A nanobody against a TusA family sulfurtransferase

The binder covers a face of β-strands, where hydrophobic side chains lie among charged ones, along with the polar loops at its edges. This surface belongs to a sulfurtransferase TusA family protein from Candidatus Acidulodesulfobacterales.

Target sequence: MDNNRKIDITGMCCSVPIIKISRELKDMQSGDILLALSDKVSMENDIPAFCRQSGNELLGLETSEQDQKLPEGTIAFYIKKG

Starting nanobody: QVQLQESGGGLVQAGSSLRLACAATGSDVSDMLMGWYRQAPGKQRGMVAIILRSGRTFYADSVKGRFTISRDNAKNTVYLQMNSLKPEDTATYYCHAIDFELLGRSNPNANYWGQGTQVTVSS

This is the structural model for those sequences.
Amino acid sequence: MDNNRKIDITGMCCSVPIIKISRELKDMQSGDILLALSDKVSMENDIPAFCRQSGNELLGLETSEQDQKLPEGTIAFYIKKG
Amino acid sequence: QVQLQESGGGLVQAGSSLRLACAATGSDVSDMLMGWYRQAPGKQRGMVAIILRSGRTFYADSVKGRFTISRDNAKNTVYLQMNSLKPEDTATYYCHAIDFELLGRSNPNANYWGQGTQVTVSS
């Protein structure tokens, strides 16, 4: 439980993805990286907003065009626990 | 099973340079999120630099402009070039990997760590 983590939030809508991200980050140590995999374009707005409001850092995101090993339509978000 | 072996640490004077190497076996470094973390005595482990599968890099603010992470796929090795070293950089440096093919929900076994290499910077 004291390592970097990945969560799969593909197929999720509304507030559920942010709730799951928030829960996962609570159990992580400052400086650990959470990888969140989404298939919703809305998360490109929602995750950065959550990070600003919660004191966590969005390092960046990558789409399948940037990381061709990601499934098409998938967005990988790299979040550093504050 | 991924194994990581660090090398290149040592005792140097402030202002010097060192290059750390992390040789990987069991998976290709190009298929993993690779990184360097460091821990000084009495401190929490902290991210120093990471390199994504795409090759994009991120750095801790304290090392930006001085440290460079890079990847050599032919040698299956990740490097940390450390320039303008300061006494504050003294720590054990750990290589880290996340294997996306093995990473599932709450699967900590997809996180791999090396044994660490010591870097000591004297004034």

All structures and outcomes here come from computation, and no affinity is measured. Numbering runs sequentially along each chain, not by an antibody scheme. Each round swaps binder residues in the working design, the best so far, and is judged against it. CDR1, CDR2 and CDR3 are the binder's variable loops.

Round 1. What happens if leucine 33 goes to tryptophan, leucine 52 to proline and arginine 53 to serine? Leu33 in CDR1 rests on target Tyr78. In CDR2, Leu52 meets target Glu62 and Tyr78, while Arg53 lies against target Lys69 and forms a salt bridge with Asp67. Prediction: the effect is strongly negative. No reliable binding pose emerges. Added bulk, a constrained backbone or the missing charge could each be responsible.

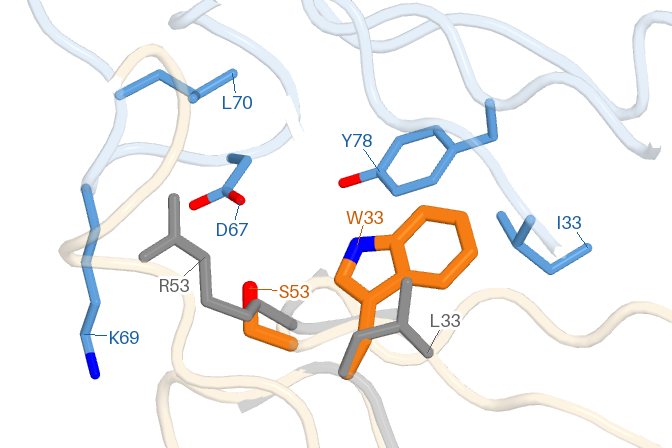
Leucine 33 to tryptophan and arginine 53 to serine, overlaid on the earlier pose near target Asp67, Lys69 and Tyr78, with old side chains gray, new ones orange and target residues blue. Only one of the repeated predictions is pictured each time, with dashes for its possible hydrogen bonds; the text follows the consensus of the predictions, so the two can differ.

Round 2. How about phenylalanine 58 to methionine with leucine 103 to glutamate? Phe58 in CDR2 covers target Leu59, and Leu103 in CDR3 holds target Lys6 through packing and a backbone hydrogen bond. Prediction: a negative effect. Met58 reaches target Leu59 and Gly60, but Glu103 only grazes Lys6 despite their opposite charges. Binder Asn111 also stops packing against target Asn3. Either swap may carry the cost.

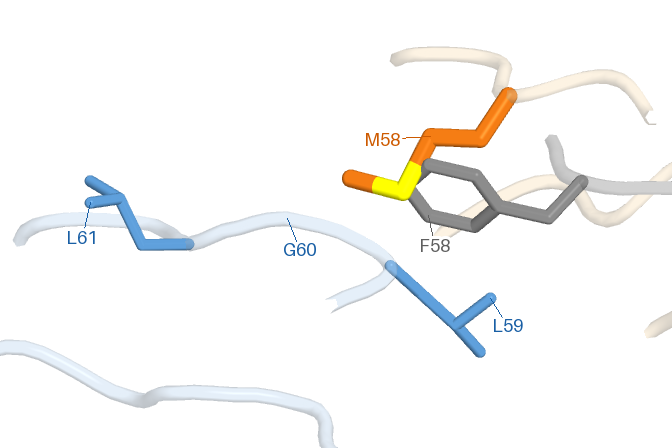
Phenylalanine 58 to methionine, beside target Leu59, Gly60 and Leu61.

Round 3. What follows from serine 30 to threonine, arginine 56 to lysine and phenylalanine 100 to aspartate? Ser30 in CDR1 brushes target Lys69, Arg56 in CDR2 hydrogen-bonds to the backbone of target Leu61, and Phe100 in CDR3 sits on target Leu35 and Tyr78. Prediction: the effect is negative and large. The complex cannot be modelled with confidence. A charge on that hydrophobic patch is the likeliest cause, though it is not tested alone.

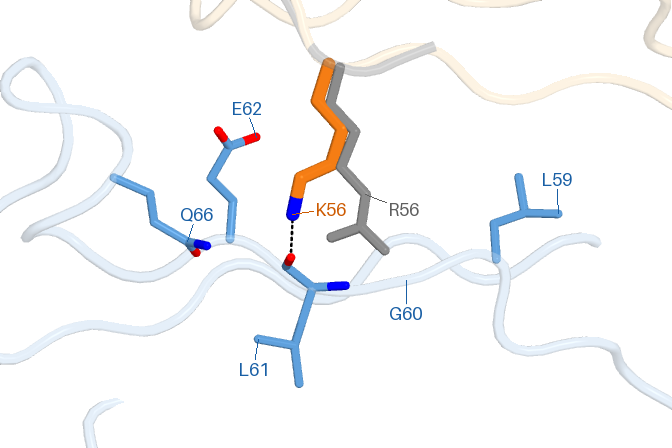
Arginine 56 to lysine, near target Leu61 and Glu62.

Round 4. What does phenylalanine 58 to leucine do on its own, where the ring lies on target Leu59? Prediction: the effect is negative. Leu58 still meets Leu59, yet binder Phe100 loses its packing on target Tyr78, and binder Asn111 its packing on target Asn4. The broad ring may help seat the whole binder in a way a smaller hydrophobic group does not.

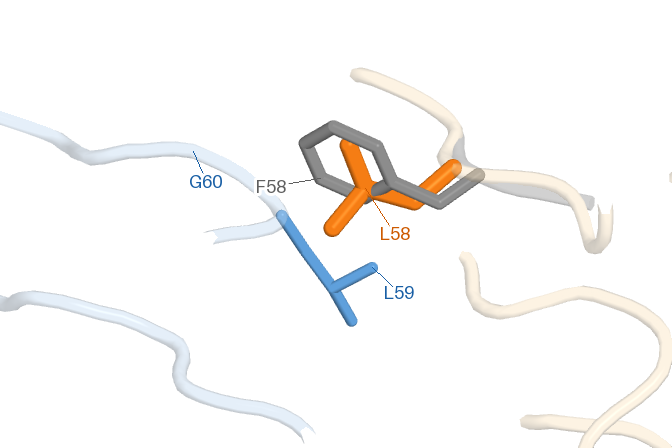
Leucine in place of phenylalanine 58, with target Leu59 and Gly60.

Round 5. Where do isoleucine 50 to tyrosine and arginine 105 to lysine lead? Ile50 in CDR2 hardly reaches target Leu59, and Arg105 in CDR3 has no lasting contact. Prediction: together they have a negative effect. Tyr50 settles on target Ile33, Lys105 stays unengaged, and the backbone of binder Ser30 bonds to target Lys69. However, binder Asn111 no longer packs against target Asn3 and Asn4, so the larger ring may gain its contact at another site's expense.

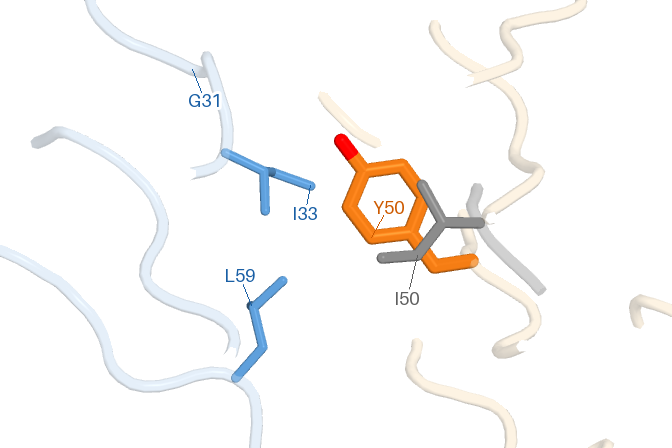
Isoleucine 50 to tyrosine, among target Gly31, Ile33 and Leu59.

Round 6. Does glutamate 101 to aspartate matter, at a CDR3 position with no steady hold on the target? Prediction: the effect is neutral. Asp101 skims target Lys6, binder Trp113 picks up target Met1, and binder Phe100 slips off target Tyr78. Shortening a largely unengaged acid apparently matters little, and the working design stays as it is.

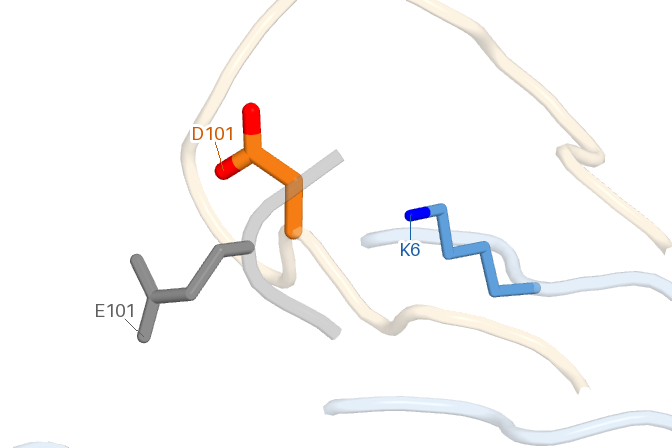
Glutamate 101 to aspartate, next to target Lys6.

Round 7. What comes of arginine 53 to methionine plus serine 106 to glutamine? Arg53 pairs with target Asp67 and leans on Lys69, while Ser106 in CDR3 has no regular partner. Prediction: a strongly negative effect. The binder finds no dependable placement. Methionine keeps much of arginine's length without its charge, so this round, like round 1, suggests that the salt bridge matters, although neither isolates it.

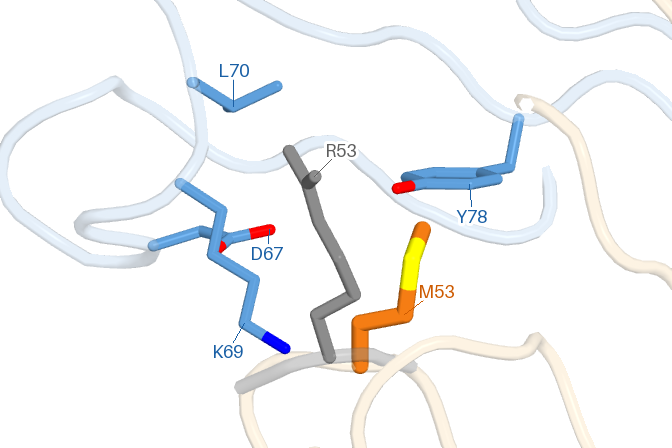
Arginine 53 to methionine, near target Asp67, Lys69 and Leu70.

Round 8. How do arginine 56 to lysine, leucine 103 to glutamate and glycine 104 to phenylalanine fare together? Arg56 bonds to the target Leu61 backbone, Leu103 holds target Lys6, and neighbouring Gly104 just brushes that lysine. Prediction: the effect is negative. Lys56 keeps the backbone bond, Glu103 scarcely meets Lys6, and Phe104 spreads over target Lys6, Ile7 and Asp8. The pose shifts and binder Phe100 leaves target Tyr78, perhaps because the new ring needs room.

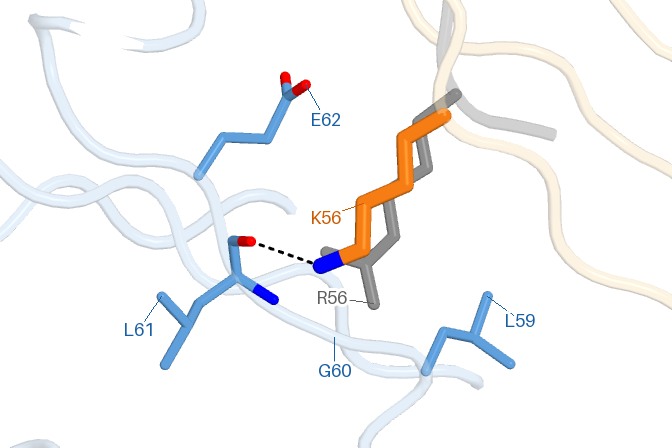
Lysine replacing arginine 56, alongside target Leu59 through Glu62.

Round 9. What about serine 54 to lysine and isoleucine 98 to glutamine? Ser54 in CDR2 hydrogen-bonds to target Glu62, and Ile98 in CDR3 rests against target Asn4. Prediction: the effect is sharply negative. No trustworthy pose results. Lysine might seem to suit a glutamate, but it may be too long for serine's place, or position 98 may need to stay hydrophobic.

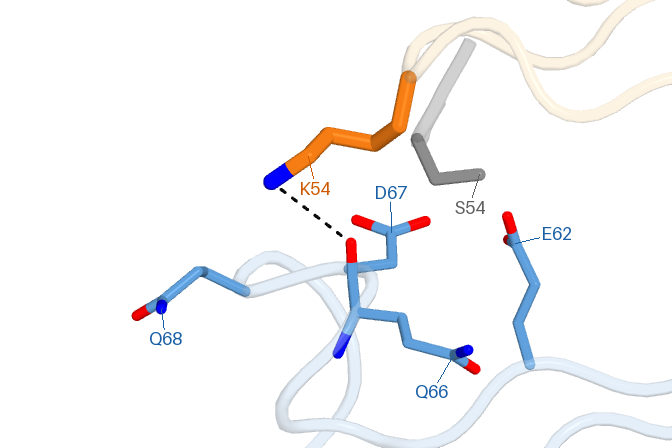
Serine 54 to lysine, near target Glu62, Gln66 and Asp67.

Round 10. What changes with leucine 103 to methionine alone, given the leucine's packing and backbone bond at target Lys6? Prediction: essentially no effect. Met103 keeps no steady contact with the target, which suggests that the leucine's hold is dispensable and that its loss does not by itself explain rounds 2 and 8. The swap is not retained.

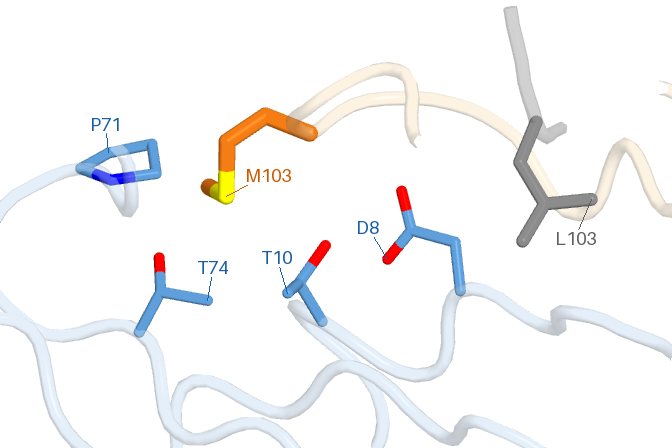
Leucine 103 to methionine, with the old binder overlaid on the new pose near target Asp8, Thr10 and Pro71.

Round 11. What results from serine 54 to isoleucine, phenylalanine 58 to tyrosine and asparagine 111 to methionine? Ser54 bonds to target Glu62 and Phe58 covers target Leu59. Asn111 in CDR3 nestles against target Asn3 and Asn4, bonding to the latter's backbone. Prediction: a large negative effect. The binder's placement becomes uncertain. Replacing hydrogen-bonding side chains with hydrophobic ones plausibly leaves polar target groups unsatisfied, but the swaps cannot be separated.

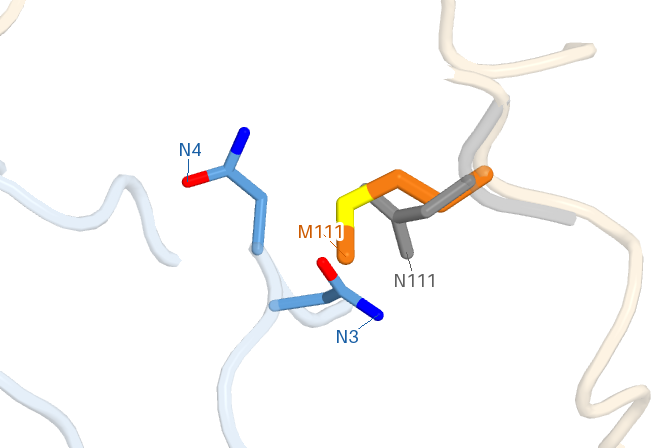
Asparagine 111 to methionine, overlaid on the earlier pose beside target Asn3 and Asn4.

Round 12. What if phenylalanine 58 goes to leucine, phenylalanine 100 to tyrosine and glycine 104 to tyrosine? The old residues respectively cover target Leu59, sit on target Leu35 and Tyr78, and graze target Lys6. Prediction: the effect is strongly negative. No convincing complex forms. Leu58 is already unfavorable alone, and a ring at 104 may add crowding, so little can be concluded about Tyr100.

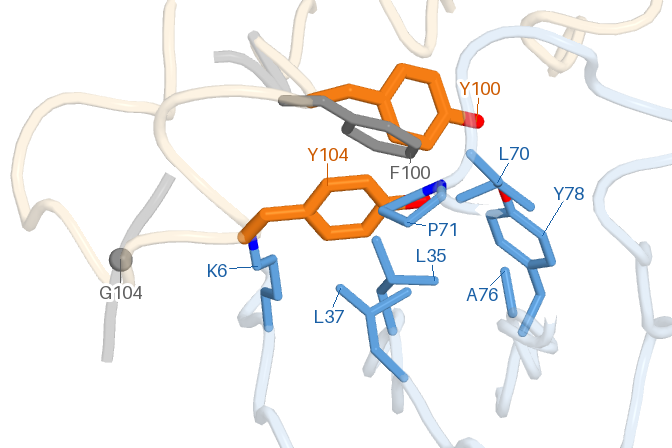
Phenylalanine 100 to tyrosine and glycine 104 to tyrosine, overlaid on the earlier pose near target Lys6, Leu35 and Tyr78.

Round 13. How does the binder take proline 108 to asparagine, where this CDR3 proline lightly touches target Asn3? Prediction: the effect is negligible. Asn108 finds no consistent partner, and binder Asn111 loses its packing on target Asn4. The proline's rigidity seems unnecessary here, but with nothing gained it stays.

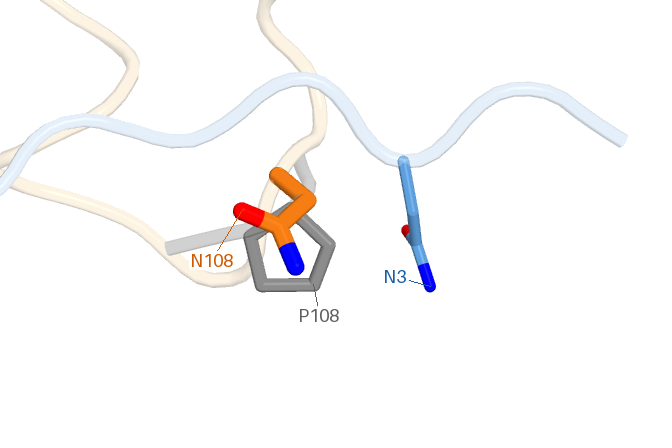
Proline 108 to asparagine, beside target Asn3.

Round 14. And serine 30 to valine, where the serine only skims target Lys69? Prediction: the effect is neutral. Val30 makes no lasting contact, probably because this position lies at the rim of the interface. The working design remains the starting sequence.

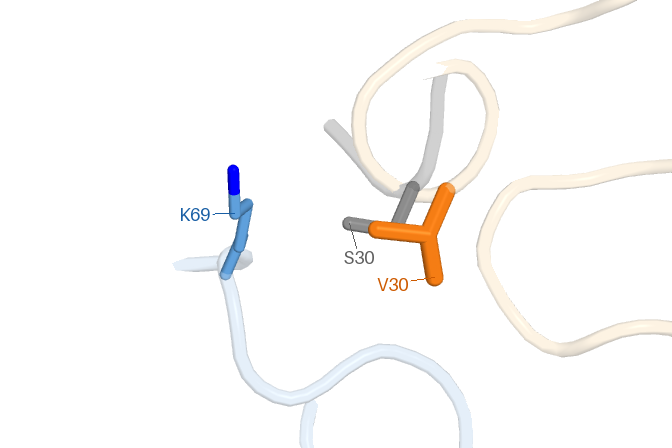
Serine 30 to valine, with target Lys69.

Round 15. What does isoleucine 98 to leucine do, moving a branch in the side chain that rests on target Asn4? Prediction: the effect is positive. Leu98 reaches target Leu35, and the backbone of binder Asp99 gains a hydrogen bond to target Lys6. Branching farther from the backbone probably lets the same atoms meet a hydrophobic partner. Leu98 enters the working design.

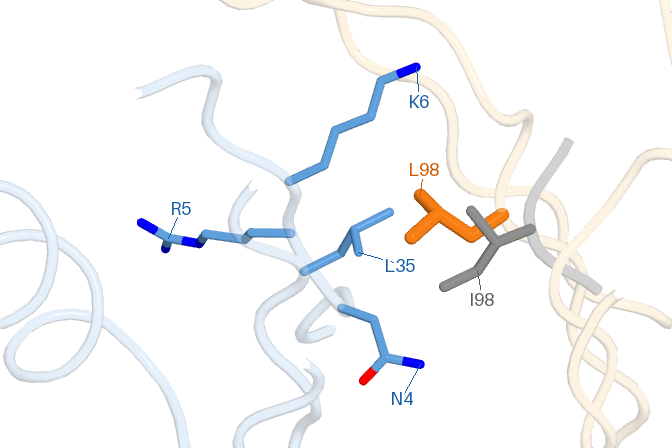
Isoleucine 98 to leucine, among target Asn4, Arg5, Lys6 and Leu35.

Round 16. What follows from histidine 96 to asparagine with phenylalanine 100 to tyrosine? His96 in CDR3 packs against and hydrogen-bonds to target Asn4, while Phe100 lies on target Leu35 and Tyr78. Prediction: a positive effect. Asn96 preserves the bond with less bulk, and Tyr100 keeps the ring's packing while adding a hydrogen bond to Tyr78. Binder Arg53 and Ser54 gain packing on target Lys69 and Asp67, respectively. The hydroxyl may help, which would point to its companions in round 12, but the credit here belongs to the pair. Both swaps carry forward.

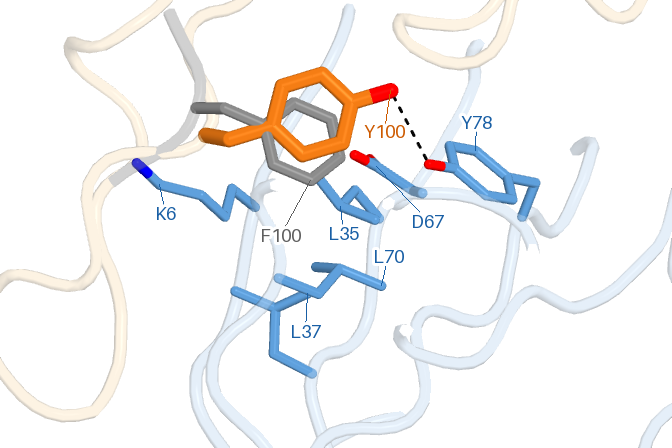
Phenylalanine 100 to tyrosine, near target Lys6, Leu35 and Tyr78.

Round 17. How about leucine 52 to threonine, leucine 102 to alanine and asparagine 111 to serine? Leu52 touches target Glu62 and Tyr78, Leu102 in CDR3 lies on target Asp8 and Leu37, and Asn111 packs against target Asn4 and bonds to its backbone. Prediction: the combined effect is positive. Thr52 keeps its packing and adds a hydrogen bond to Glu62, while Ser111 keeps its contacts and adds one to target Asn3. The Ala102 backbone bonds to target Lys6 as binder Asp99 lets go. Binder framework residues Tyr37 and Met47 now pack on target Ile33, and Tyr37 on Asn4 too. Smaller side chains may allow a closer fit, and all three are kept.

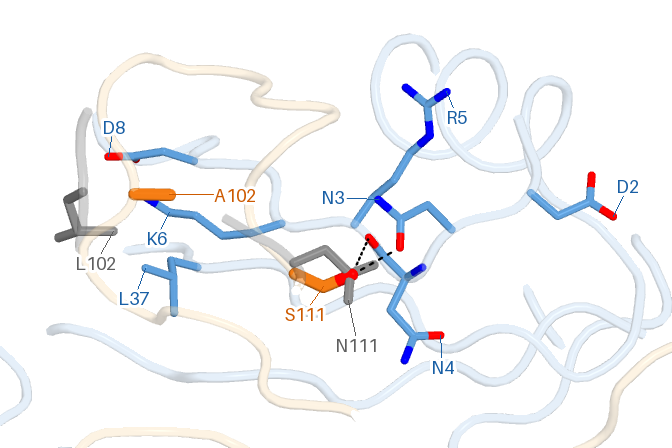
Asparagine 111 to serine and leucine 102 to alanine, with target Asn3, Asn4, Lys6, Asp8 and Leu37.

Round 18. What happens with threonine 52 to arginine, where the threonine bonds to target Glu62 and packs against it and Tyr78? Prediction: the effect is negative. Arg52 keeps the packing, and both it and binder Arg56 form salt bridges with Glu62. But Arg56 abandons the target Leu61 backbone, and binder Phe58 loses target Gly60. The long side chain probably rearranges its neighbours at a cost the charge pairing cannot repay, so Thr52 stays.

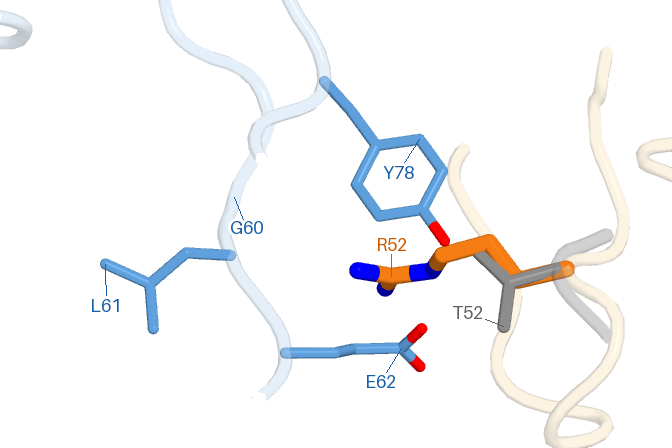
Threonine 52 to arginine, near target Leu61, Glu62 and Tyr78.

The best design overall comes from round 17. It carries Thr52, Asn96, Leu98, Tyr100, Ala102 and Ser111, has a confidently modelled interface, and is predicted to be far better than the start.

Final sequence: QVQLQESGGGLVQAGSSLRLACAATGSDVSDMLMGWYRQAPGKQRGMVAIITRSGRTFYADSVKGRFTISRDNAKNTVYLQMNSLKPEDTATYYCNALDYEALGRSNPNASYWGQGTQVTVSS

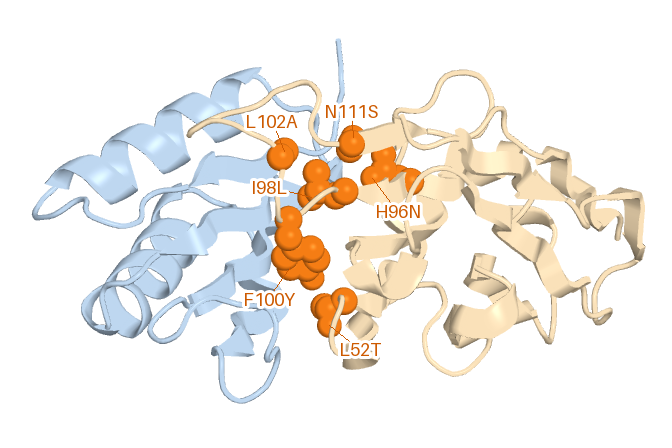
The whole final complex, with the target pale blue, the binder pale orange and side chains that differ from the start as orange spheres.

What does this target want? The predictions favor hydrophobic cover over its strands: binder Leu98 and Tyr100 on target Leu35, binder Leu33 and Tyr100 on target Tyr78, and a phenylalanine at binder 58 on target Leu59. Of these, only the choices at 58 and 98 are tested alone.

Around that core they favor compact hydrogen-bonding side chains, with binder Thr52 and Ser54 facing target Glu62, and binder Asn96 and Ser111 at target Asn3 and Asn4. Binder Arg53 and Asp31 complement target Asp67 and Lys69, respectively, and binder Arg56 holds the target Leu61 backbone. With a small alanine at 102, the CDR3 backbone bonds to target Lys6. In the final model, binder Arg105 also pairs with target Asp8 and binder Ser106 bonds to target Glu24, though no round isolates their value.

The predictions argue against leucine at binder 58 and arginine at 52. Less certainly, since the swaps come in groups, they also disfavor losing the charge at 53, an acid at 100 or 103, larger side chains at 54 and 111, and rings at 50 or 104. Above all, they favor new contacts that leave the neighbouring ones in place.